# Designing a minibinder for a SnoaL-like protein

The target is a SnoaL-like protein from Actinomycetes.

Target sequence: MNQPTHSVTDRALGAEIAYAIAAQDAEALRRVLSTPVTFRAVTPRRFWDAETAVGAVDIILGTWFGPDKQVTEMTSLATDSVGDVKKVSYRLSVELESGPSVIEQVIYYAETDGQITDLRLVCSGFRPS

Starting binder sequence: EDYIILKKDGVKVEIEGERAFIYVNDKYVASIWGLTKEQAEKVLDLIVDFFKKLGVKLIKEEQ

Structure prediction before any mutation:
Amino acid sequence: MNQPTHSVTDRALGAEIAYAIAAQDAEALRRVLSTPVTFRAVTPRRFWDAETAVGAVDIILGTWFGPDKQVTEMTSLATDSVGDVKKVSYRLSVELESGPSVIEQVIYYAETDGQITDLRLVCSGFRPS
Amino acid sequence: EDYIILKKDGVKVEIEGERAFIYVNDKYVASIWGLTKEQAEKVLDLIVDFFKKLGVKLIKEEQ
Repeated sequence: MNQPTHSVTDRALGAEIAYAIAAQDAEALRRVLSTPVTFRAVTPRRFWDAETAVGAVDIILGTWFGPDKQVTEMTSLATDSVGDVKKVSYRLSVELESGPSVIEQVIYYAETDGQITDLRLVCSGFRPS
Repeated sequence: EDYIILKKDGVKVEIEGERAFIYVNDKYVASIWGLTKEQAEKVLDLIVDFFKKLGVKLIKEEQ
């Protein structure tokens, strides 16, 4: 008996958001975030918040990984789930005007019906590499 | 300061050198470069608020 293997391409939403950020893909990011969403982040010297997917994407891709920056590689990715609490962490290589850099981010998130409703992000800031 | 421990409501951030280690209910959950003590205090608040909104118990869980 030969049956074709059905395609199962499910990934954790954390991995989807990490890949969307690494690709600097605003459409992919907007798709995984709900509106309303609780977006809260800590970066060096600053706290950030947003209440919509558009607002969160504007922060992530308009400011942190804006057009003047080029993400060149995701060098690590880890996902985890403990009950309803989801986590993703990743390291990105990023080309800045000042030279090559690396950045780490950790995200805790909650999801409903395939979209992230609450996202808490901790960011290392850019470090020269 | 070489080694700092900050705790709030079942969340702990340990800072050792260039890395911070985050624990929830005594379980290690993540590490990250570059947190200052001030940033770690904000991270504690952010994570505690997240878990409370989800209704996740932040005190020691059964087994």

All structures and binding outcomes here are computed predictions, not measurements.

## Candidate 1

What happens when the starting binder, the first reference, takes Ile32 to Val, Leu46 to Ala, Phe50 to Glu and Phe51 to Ile?

The modelled interface deteriorates sharply, and the binder cannot be placed reliably. Originally, Ile32 touches target Val106 and Val122, Leu46 target Phe47, Phe50 target Tyr108, and Phe51 target Val85. Shrinking or charging these side chains probably strips away hydrophobic packing.

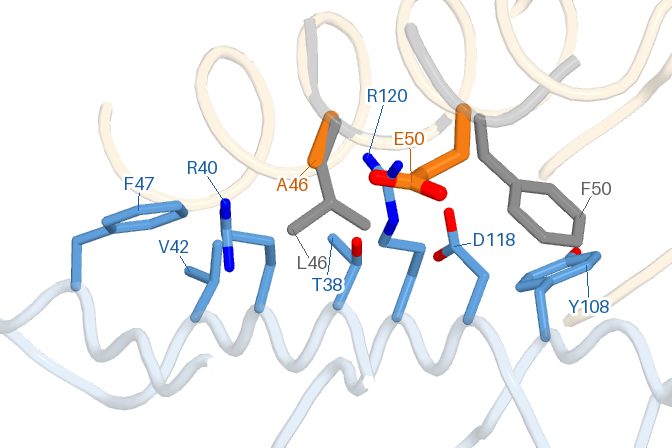
Phe50 to Glu and Leu46 to Ala overlaid on the reference pose, with old side chains gray, new ones orange, and target residues including Phe47, Tyr108 and Arg120 blue. The close-ups each come from a single predicted structure, whose polar contacts are dashed; the text goes by what most predictions agree on, which may be fewer bonds.

## Candidate 2

How does Glu18 to Lys, in a binder loop, fare?

It is expected to hurt badly. Glu18 forms a salt bridge with target Arg127, which lysine may repel, though no dependable pose confirms this.

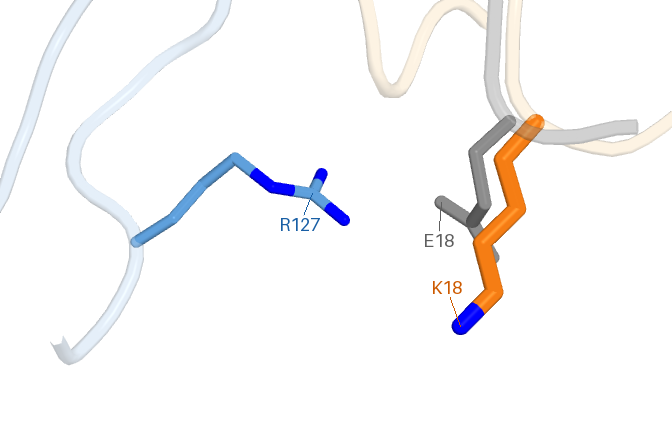
Glu18 to Lys overlaid on the reference pose, with target Arg127.

## Candidate 3

What does Leu54 to Met do in the binder's helix?

It is predicted to be harmless but no better, so the reference stays. Methionine keeps leucine's contact with target Ala110 and adds target Val85, suggesting that either hydrophobic side chain fits.

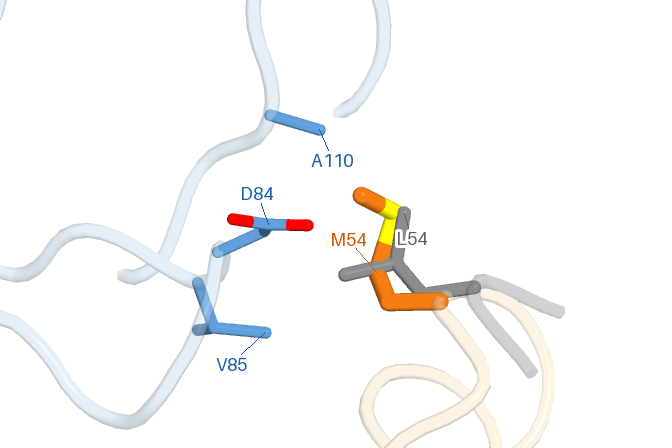
Leu54 to Met, with target Asp84, Val85 and Ala110.

## Candidate 4

What follows from Ile47 to Val, also in the helix?

The modelled interaction gets weaker, and the pose becomes uncertain. Ile47 rests against target Tyr108, and valine, one carbon smaller, may fall short of that ring.

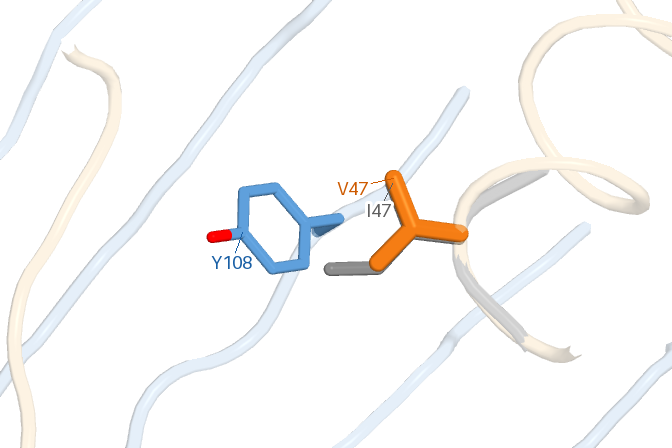
Ile47 to Val, with target Tyr108.

## Candidate 5

How does the interface respond to Phe50 to Leu?

The modelled interface improves greatly, making this the reference. Leucine retains phenylalanine's contacts with target Tyr108, Tyr109, Asp118 and Arg120 and adds target Val85. Binder Phe51 now reaches target Val82, and binder Leu54 reaches target Asp84 and Val85. The smaller side chain may let the helix settle against the target's strands.

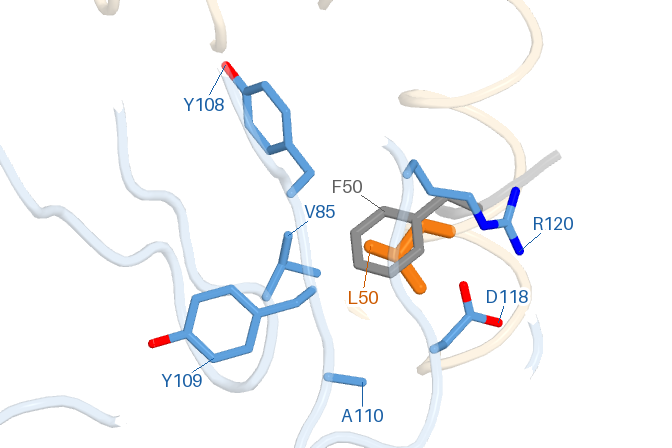
Phe50 to Leu, with target Val85, Tyr108, Asp118 and Arg120.

## Candidate 6

What comes of combining Ser31 to Thr, Val43 to Glu, Leu46 to Lys and Ile47 to Phe?

This candidate comes out far behind in the prediction, with no trustworthy placement. In the reference, Ser31 only grazes target Glu104, while Val43 meets target Val42 and Val122, Leu46 target Arg40 and Arg120, and Ile47 target Tyr108. A charge among valines and a lysine beside arginines are plausible culprits, but neither is tested alone.

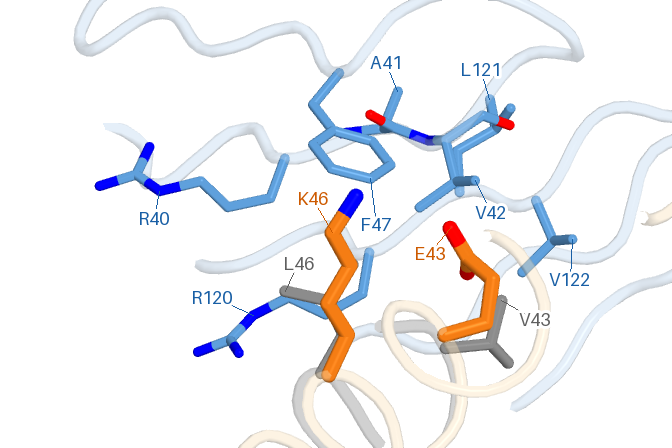
Leu46 to Lys and Val43 to Glu overlaid on the reference pose, with target Arg40, Val42, Arg120 and Val122.

## Candidate 7

What is the effect of Glu18 to Gln?

The prediction hardly moves, and the reference stands. The salt bridge with target Arg127 fades to a glancing contact. That bridge therefore seems dispensable, and lysine's earlier penalty more likely reflects its positive charge.

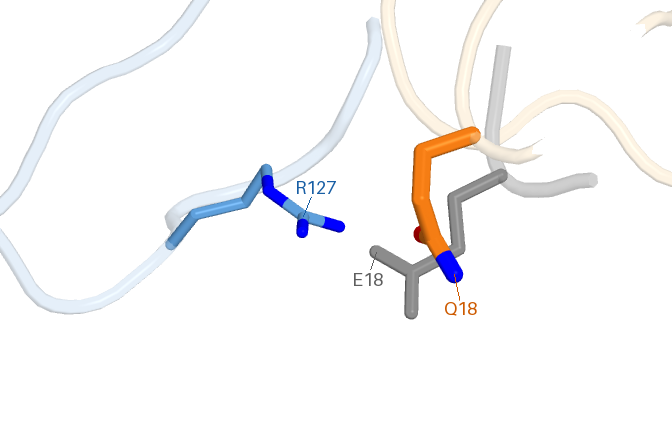
Glu18 to Gln, with target Arg127.

## Candidate 8

How do Ile32 to Leu, Trp33 to Phe, Asp49 to Glu and Leu50 to Phe fare together?

They are predicted to be harmful. Positions 32 and 33 still meet target Glu104, position 49 still pairs with target Arg120, and position 50 adds target Ala110. However, binder Lys42 loses target Val42, and binder Leu54 loses target Asp84 and Val85, perhaps because the helix shifts.

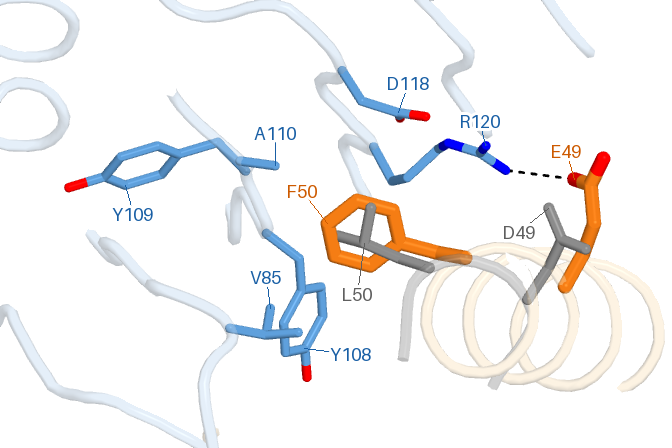
Leu50 to Phe and Asp49 to Glu, with target Val85, Tyr108 and Arg120.

## Candidate 9

Does Leu46 to Thr help or hurt?

It is expected to hurt. Threonine keeps leucine's contacts with target Arg120 and adds a hydrogen bond there, but no longer reaches target Arg40. The new bond apparently cannot replace the longer side chain's packing.

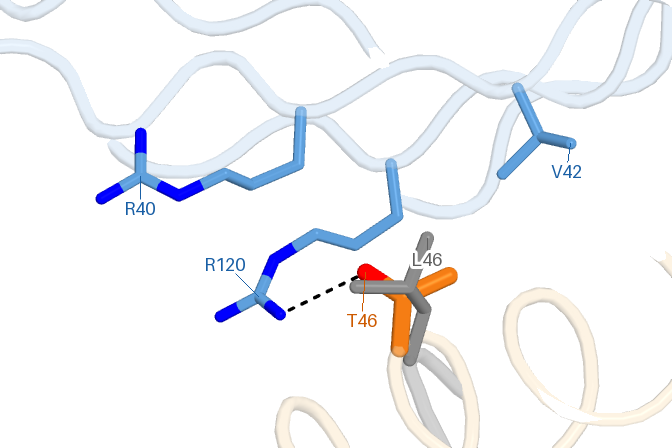
Leu46 to Thr, with target Arg40, Val42 and Arg120.

## Candidate 10

What happens with Phe51 to Val?

The modelled interaction gets much weaker. Phenylalanine spans target Val82 and Val85, whereas valine reaches only the latter. Binder Leu50 and Val56 also lose contact with this hydrophobic patch, so the ring may anchor its neighbours.

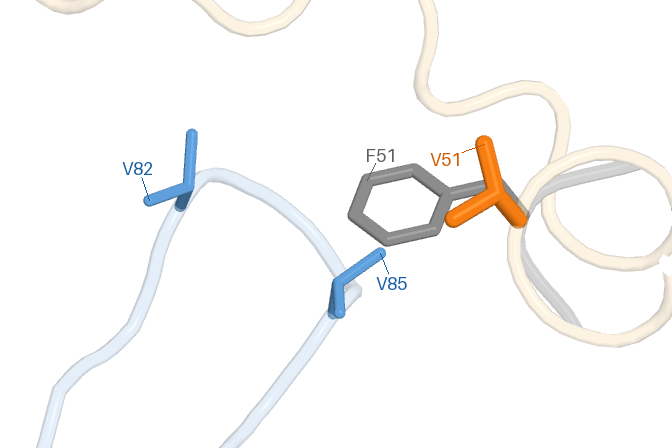
Phe51 to Val, with target Val82 and Val85.

## Candidate 11

Where do Lys42 to Arg, Leu50 to Met and Phe51 to His leave the design?

It comes out behind in the prediction. Arg42 and Met50 preserve their predecessors' contacts, but His51 lets go of target Val82 and Val85, and binder Leu54 and Val56 lose contacts nearby. Polar histidine may suit those valines poorly, though its effect is not isolated.

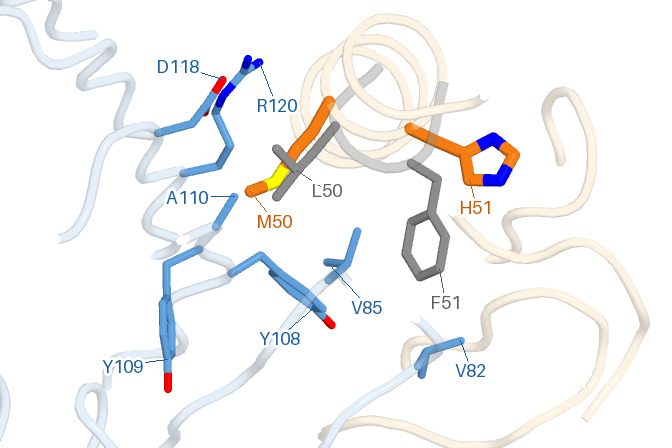
Leu50 to Met and Phe51 to His, with target Val82, Val85 and Tyr108.

## Candidate 12

What does Ala30 to Tyr do on the binder's fourth strand?

The modelled interface deteriorates. Both residues touch target Val106, so the contacts offer no clear explanation.

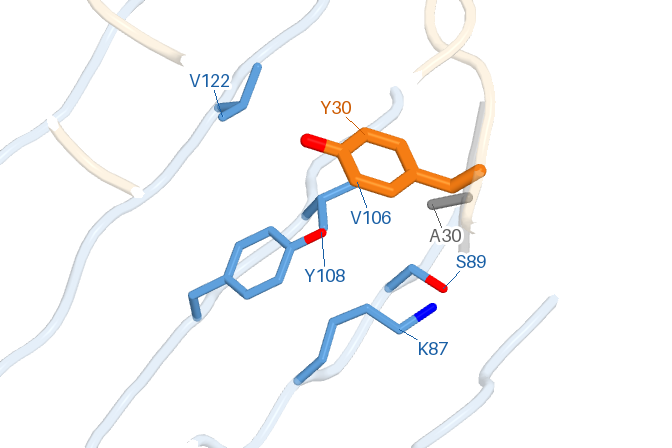
Ala30 to Tyr, with target Lys87, Val106 and Tyr108.

## Candidate 13

What does Ala30 to Asp do at the same site?

It is predicted to be helpful and becomes the reference. Aspartate stays against target Val106 and forms a salt bridge with target Lys87. This pairing seems to outweigh binder Val56 losing its packing against target Val82 and Val85.

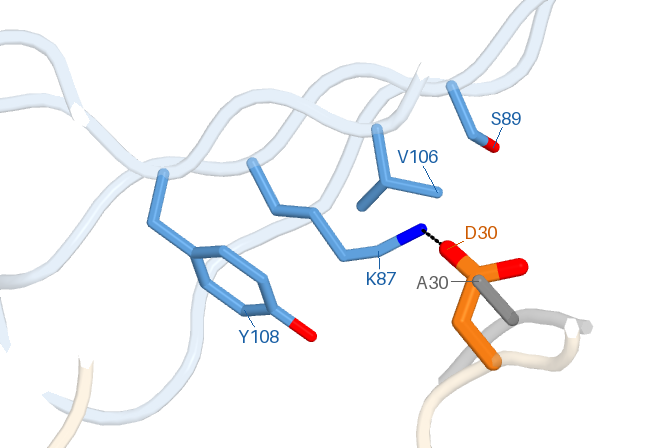
Ala30 to Asp, with target Lys87, Val106 and Tyr108.

## Candidate 14

What results from Arg19 to Gln, Asp49 to Glu, Lys53 to Tyr and Leu54 to His?

The modelled interface deteriorates severely. Salt bridges vanish between Arg19 and target Glu104 and between Lys53 and target Asp118, while position 49 keeps its bridge to target Arg120. His54 gains a hydrogen bond to target Asp118 but gives up target Asp84 and Val85. Lost charge pairing and lost packing may both contribute.

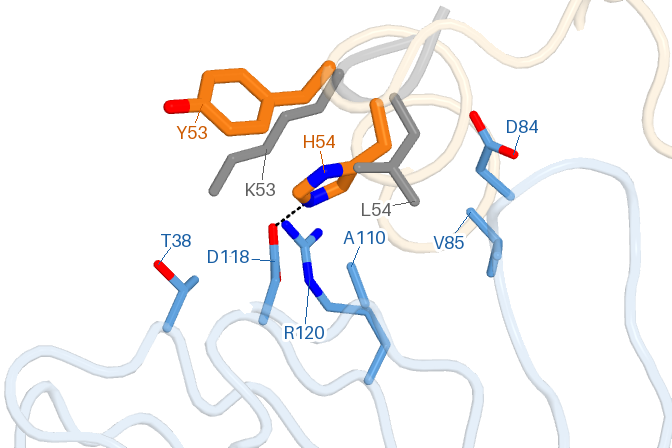
Leu54 to His and Lys53 to Tyr, with target Val85, Ala110 and Asp118.

## Candidate 15

How does the binder respond to Trp33 to Asp, Gln39 to Glu, Ile47 to Ala and Leu50 to Tyr?

The set is predicted to be very harmful, leaving the pose unresolved. In the reference, Trp33 lies against target Val102 and Glu104, Gln39 hydrogen-bonds to the target backbone at Thr43 and Pro44, and Ile47 and Leu50 meet target Tyr108. Aspartate may repel target Glu104, and alanine probably leaves a gap.

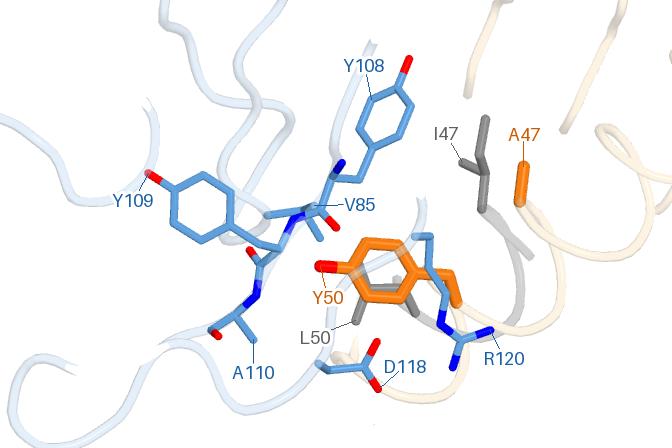
Leu50 to Tyr and Ile47 to Ala, with target Val85, Tyr108 and Asp118.

## Candidate 16

What is the joint effect of Trp33 to Met, Asp49 to Glu and Leu50 to Phe?

The modelled interaction gets stronger, and all three enter the reference. Met33 keeps the backbone hydrogen bond to target Glu104 and trades target Ser124 for Ile103. Glu49 loses the bridge to target Arg120, while Phe50 keeps leucine's partners. Binder Gly34 gains a backbone hydrogen bond to target Arg127, and binder Gln39 bonds to the backbone of target Cys123 in place of Thr43.

Candidate 8 also contains Glu49 and Phe50, so their value may depend on the surrounding sequence, or methionine may offset their cost.

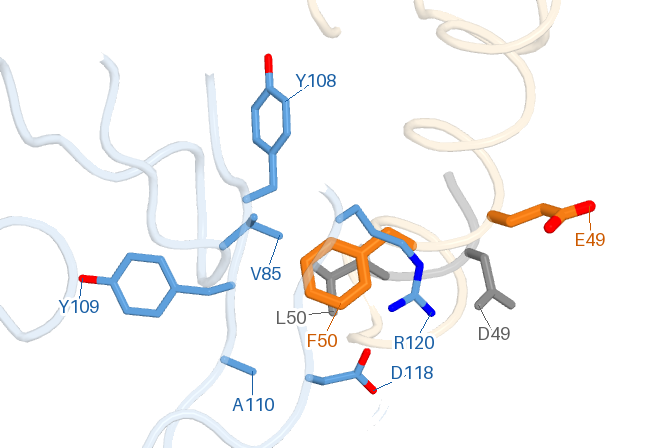
Leu50 to Phe and Asp49 to Glu, with target Tyr108, Asp118 and Arg120.

## Candidate 17

How does Lys42 to Met fare?

It comes out about level in the prediction and is not kept. Both side chains lean on target Val42, suggesting that lysine's charge matters little here.

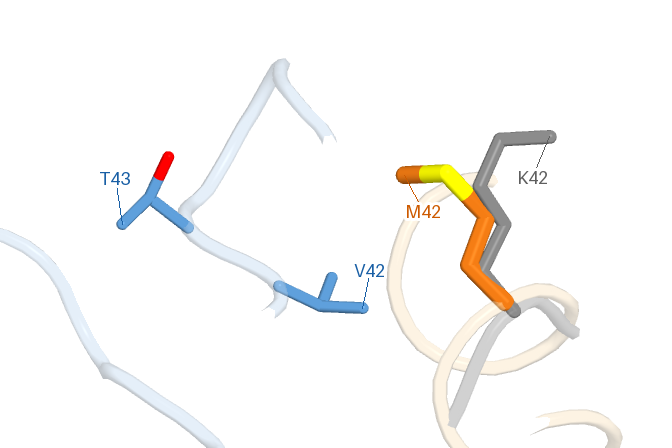
Lys42 to Met, with target Val42 and Thr43.

## Candidate 18

What do Arg19 to Asn, Ile22 to Phe, Val29 to Tyr and Ile32 to Asp do in the binder's strands?

They are expected to hurt greatly, and no reliable complex emerges. Beforehand, Arg19 pairs with target Glu104, Ile22 skims target Tyr108, Val29 meets target Val82 and Tyr108, and Ile32 nestles against target Val106 and Val122. Burying aspartate there is probably costly, though the other substitutions may share the blame.

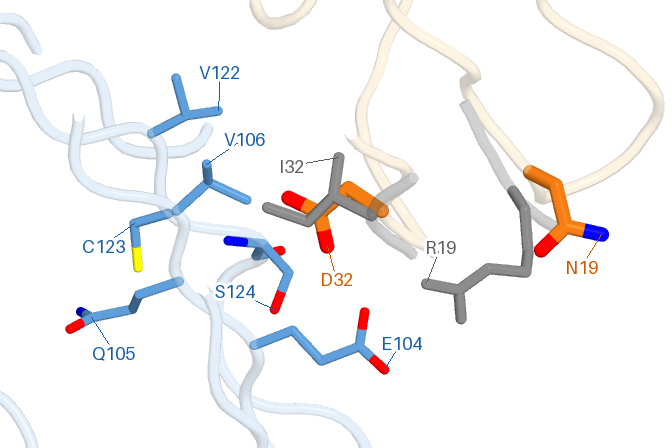
Ile32 to Asp and Arg19 to Asn overlaid on the reference pose, with target Glu104, Val106 and Val122.

## Candidate 19

What comes of Gly34 to Lys, Ile47 to Leu, Leu54 to Gln and Val56 to Ile?

This candidate comes out ahead in the prediction and becomes the reference. Lys34 retains the backbone bond to target Arg127, Leu47 still meets target Tyr108, and Gln54 keeps target Val85 but loses target Ala110. Ile56 presses against target Val82 and Val85, which valine only brushed. That fuller packing is a plausible but unisolated cause.

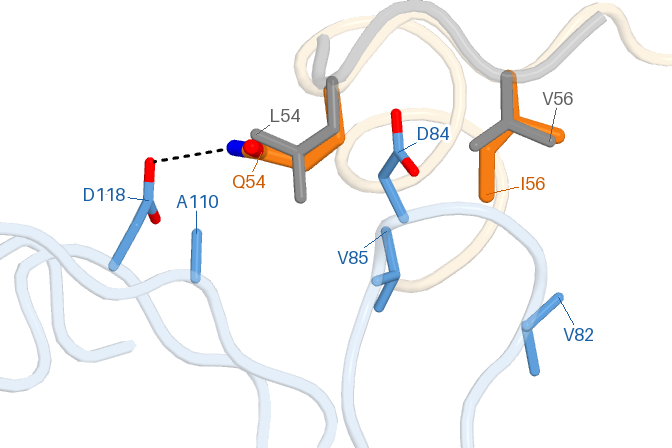
Leu54 to Gln and Val56 to Ile, with target Val82, Val85 and Ala110.

## The best design and what the target wants

Candidate 19 is best overall, with a confidently modelled interface far ahead of the start. It carries Asp30, Met33, Lys34, Leu47, Glu49, Gln54 and Ile56, with position 50 back at phenylalanine.

Final sequence: EDYIILKKDGVKVEIEGERAFIYVNDKYVDSIMKLTKEQAEKVLDLLVEFFKKQGIKLIKEEQ

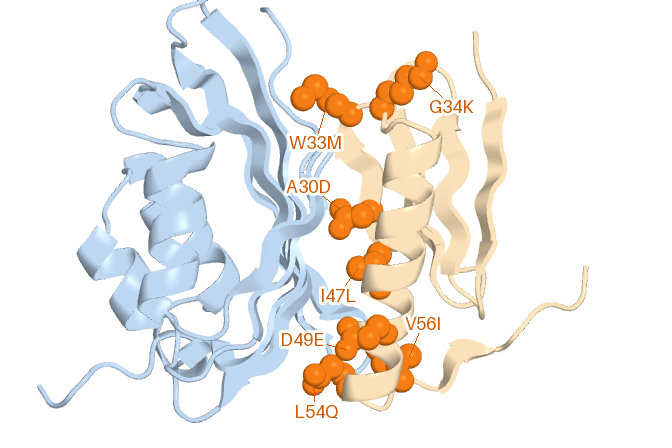
The final complex, with the target pale blue, the binder pale orange and side chains that differ from the start as orange spheres.

The predictions favor hydrophobic coverage of the target's strands: binder Ile32 and Val43 against target Val122, leucine at 46 along target Arg40 and Arg120, and isoleucine or leucine at 47 against target Tyr108. Binder position 50 takes leucine or phenylalanine, depending on context. Target Val82 and Val85 appear to suit binder Phe51, with Ile56 alongside.

Around this core, they favor complementary charges, most clearly binder Asp30 with target Lys87, and more tentatively binder Arg19 and Lys53 with target Glu104 and Asp118, respectively. Binder positions 33 and 34 supply backbone hydrogen bonds.

In the binder, the predictions argue against smaller side chains at 46, 47 and 51, tyrosine at 30 and lysine at 18. Judging from combined substitutions only, they also disfavor charges at 32, 43, 46 and 50.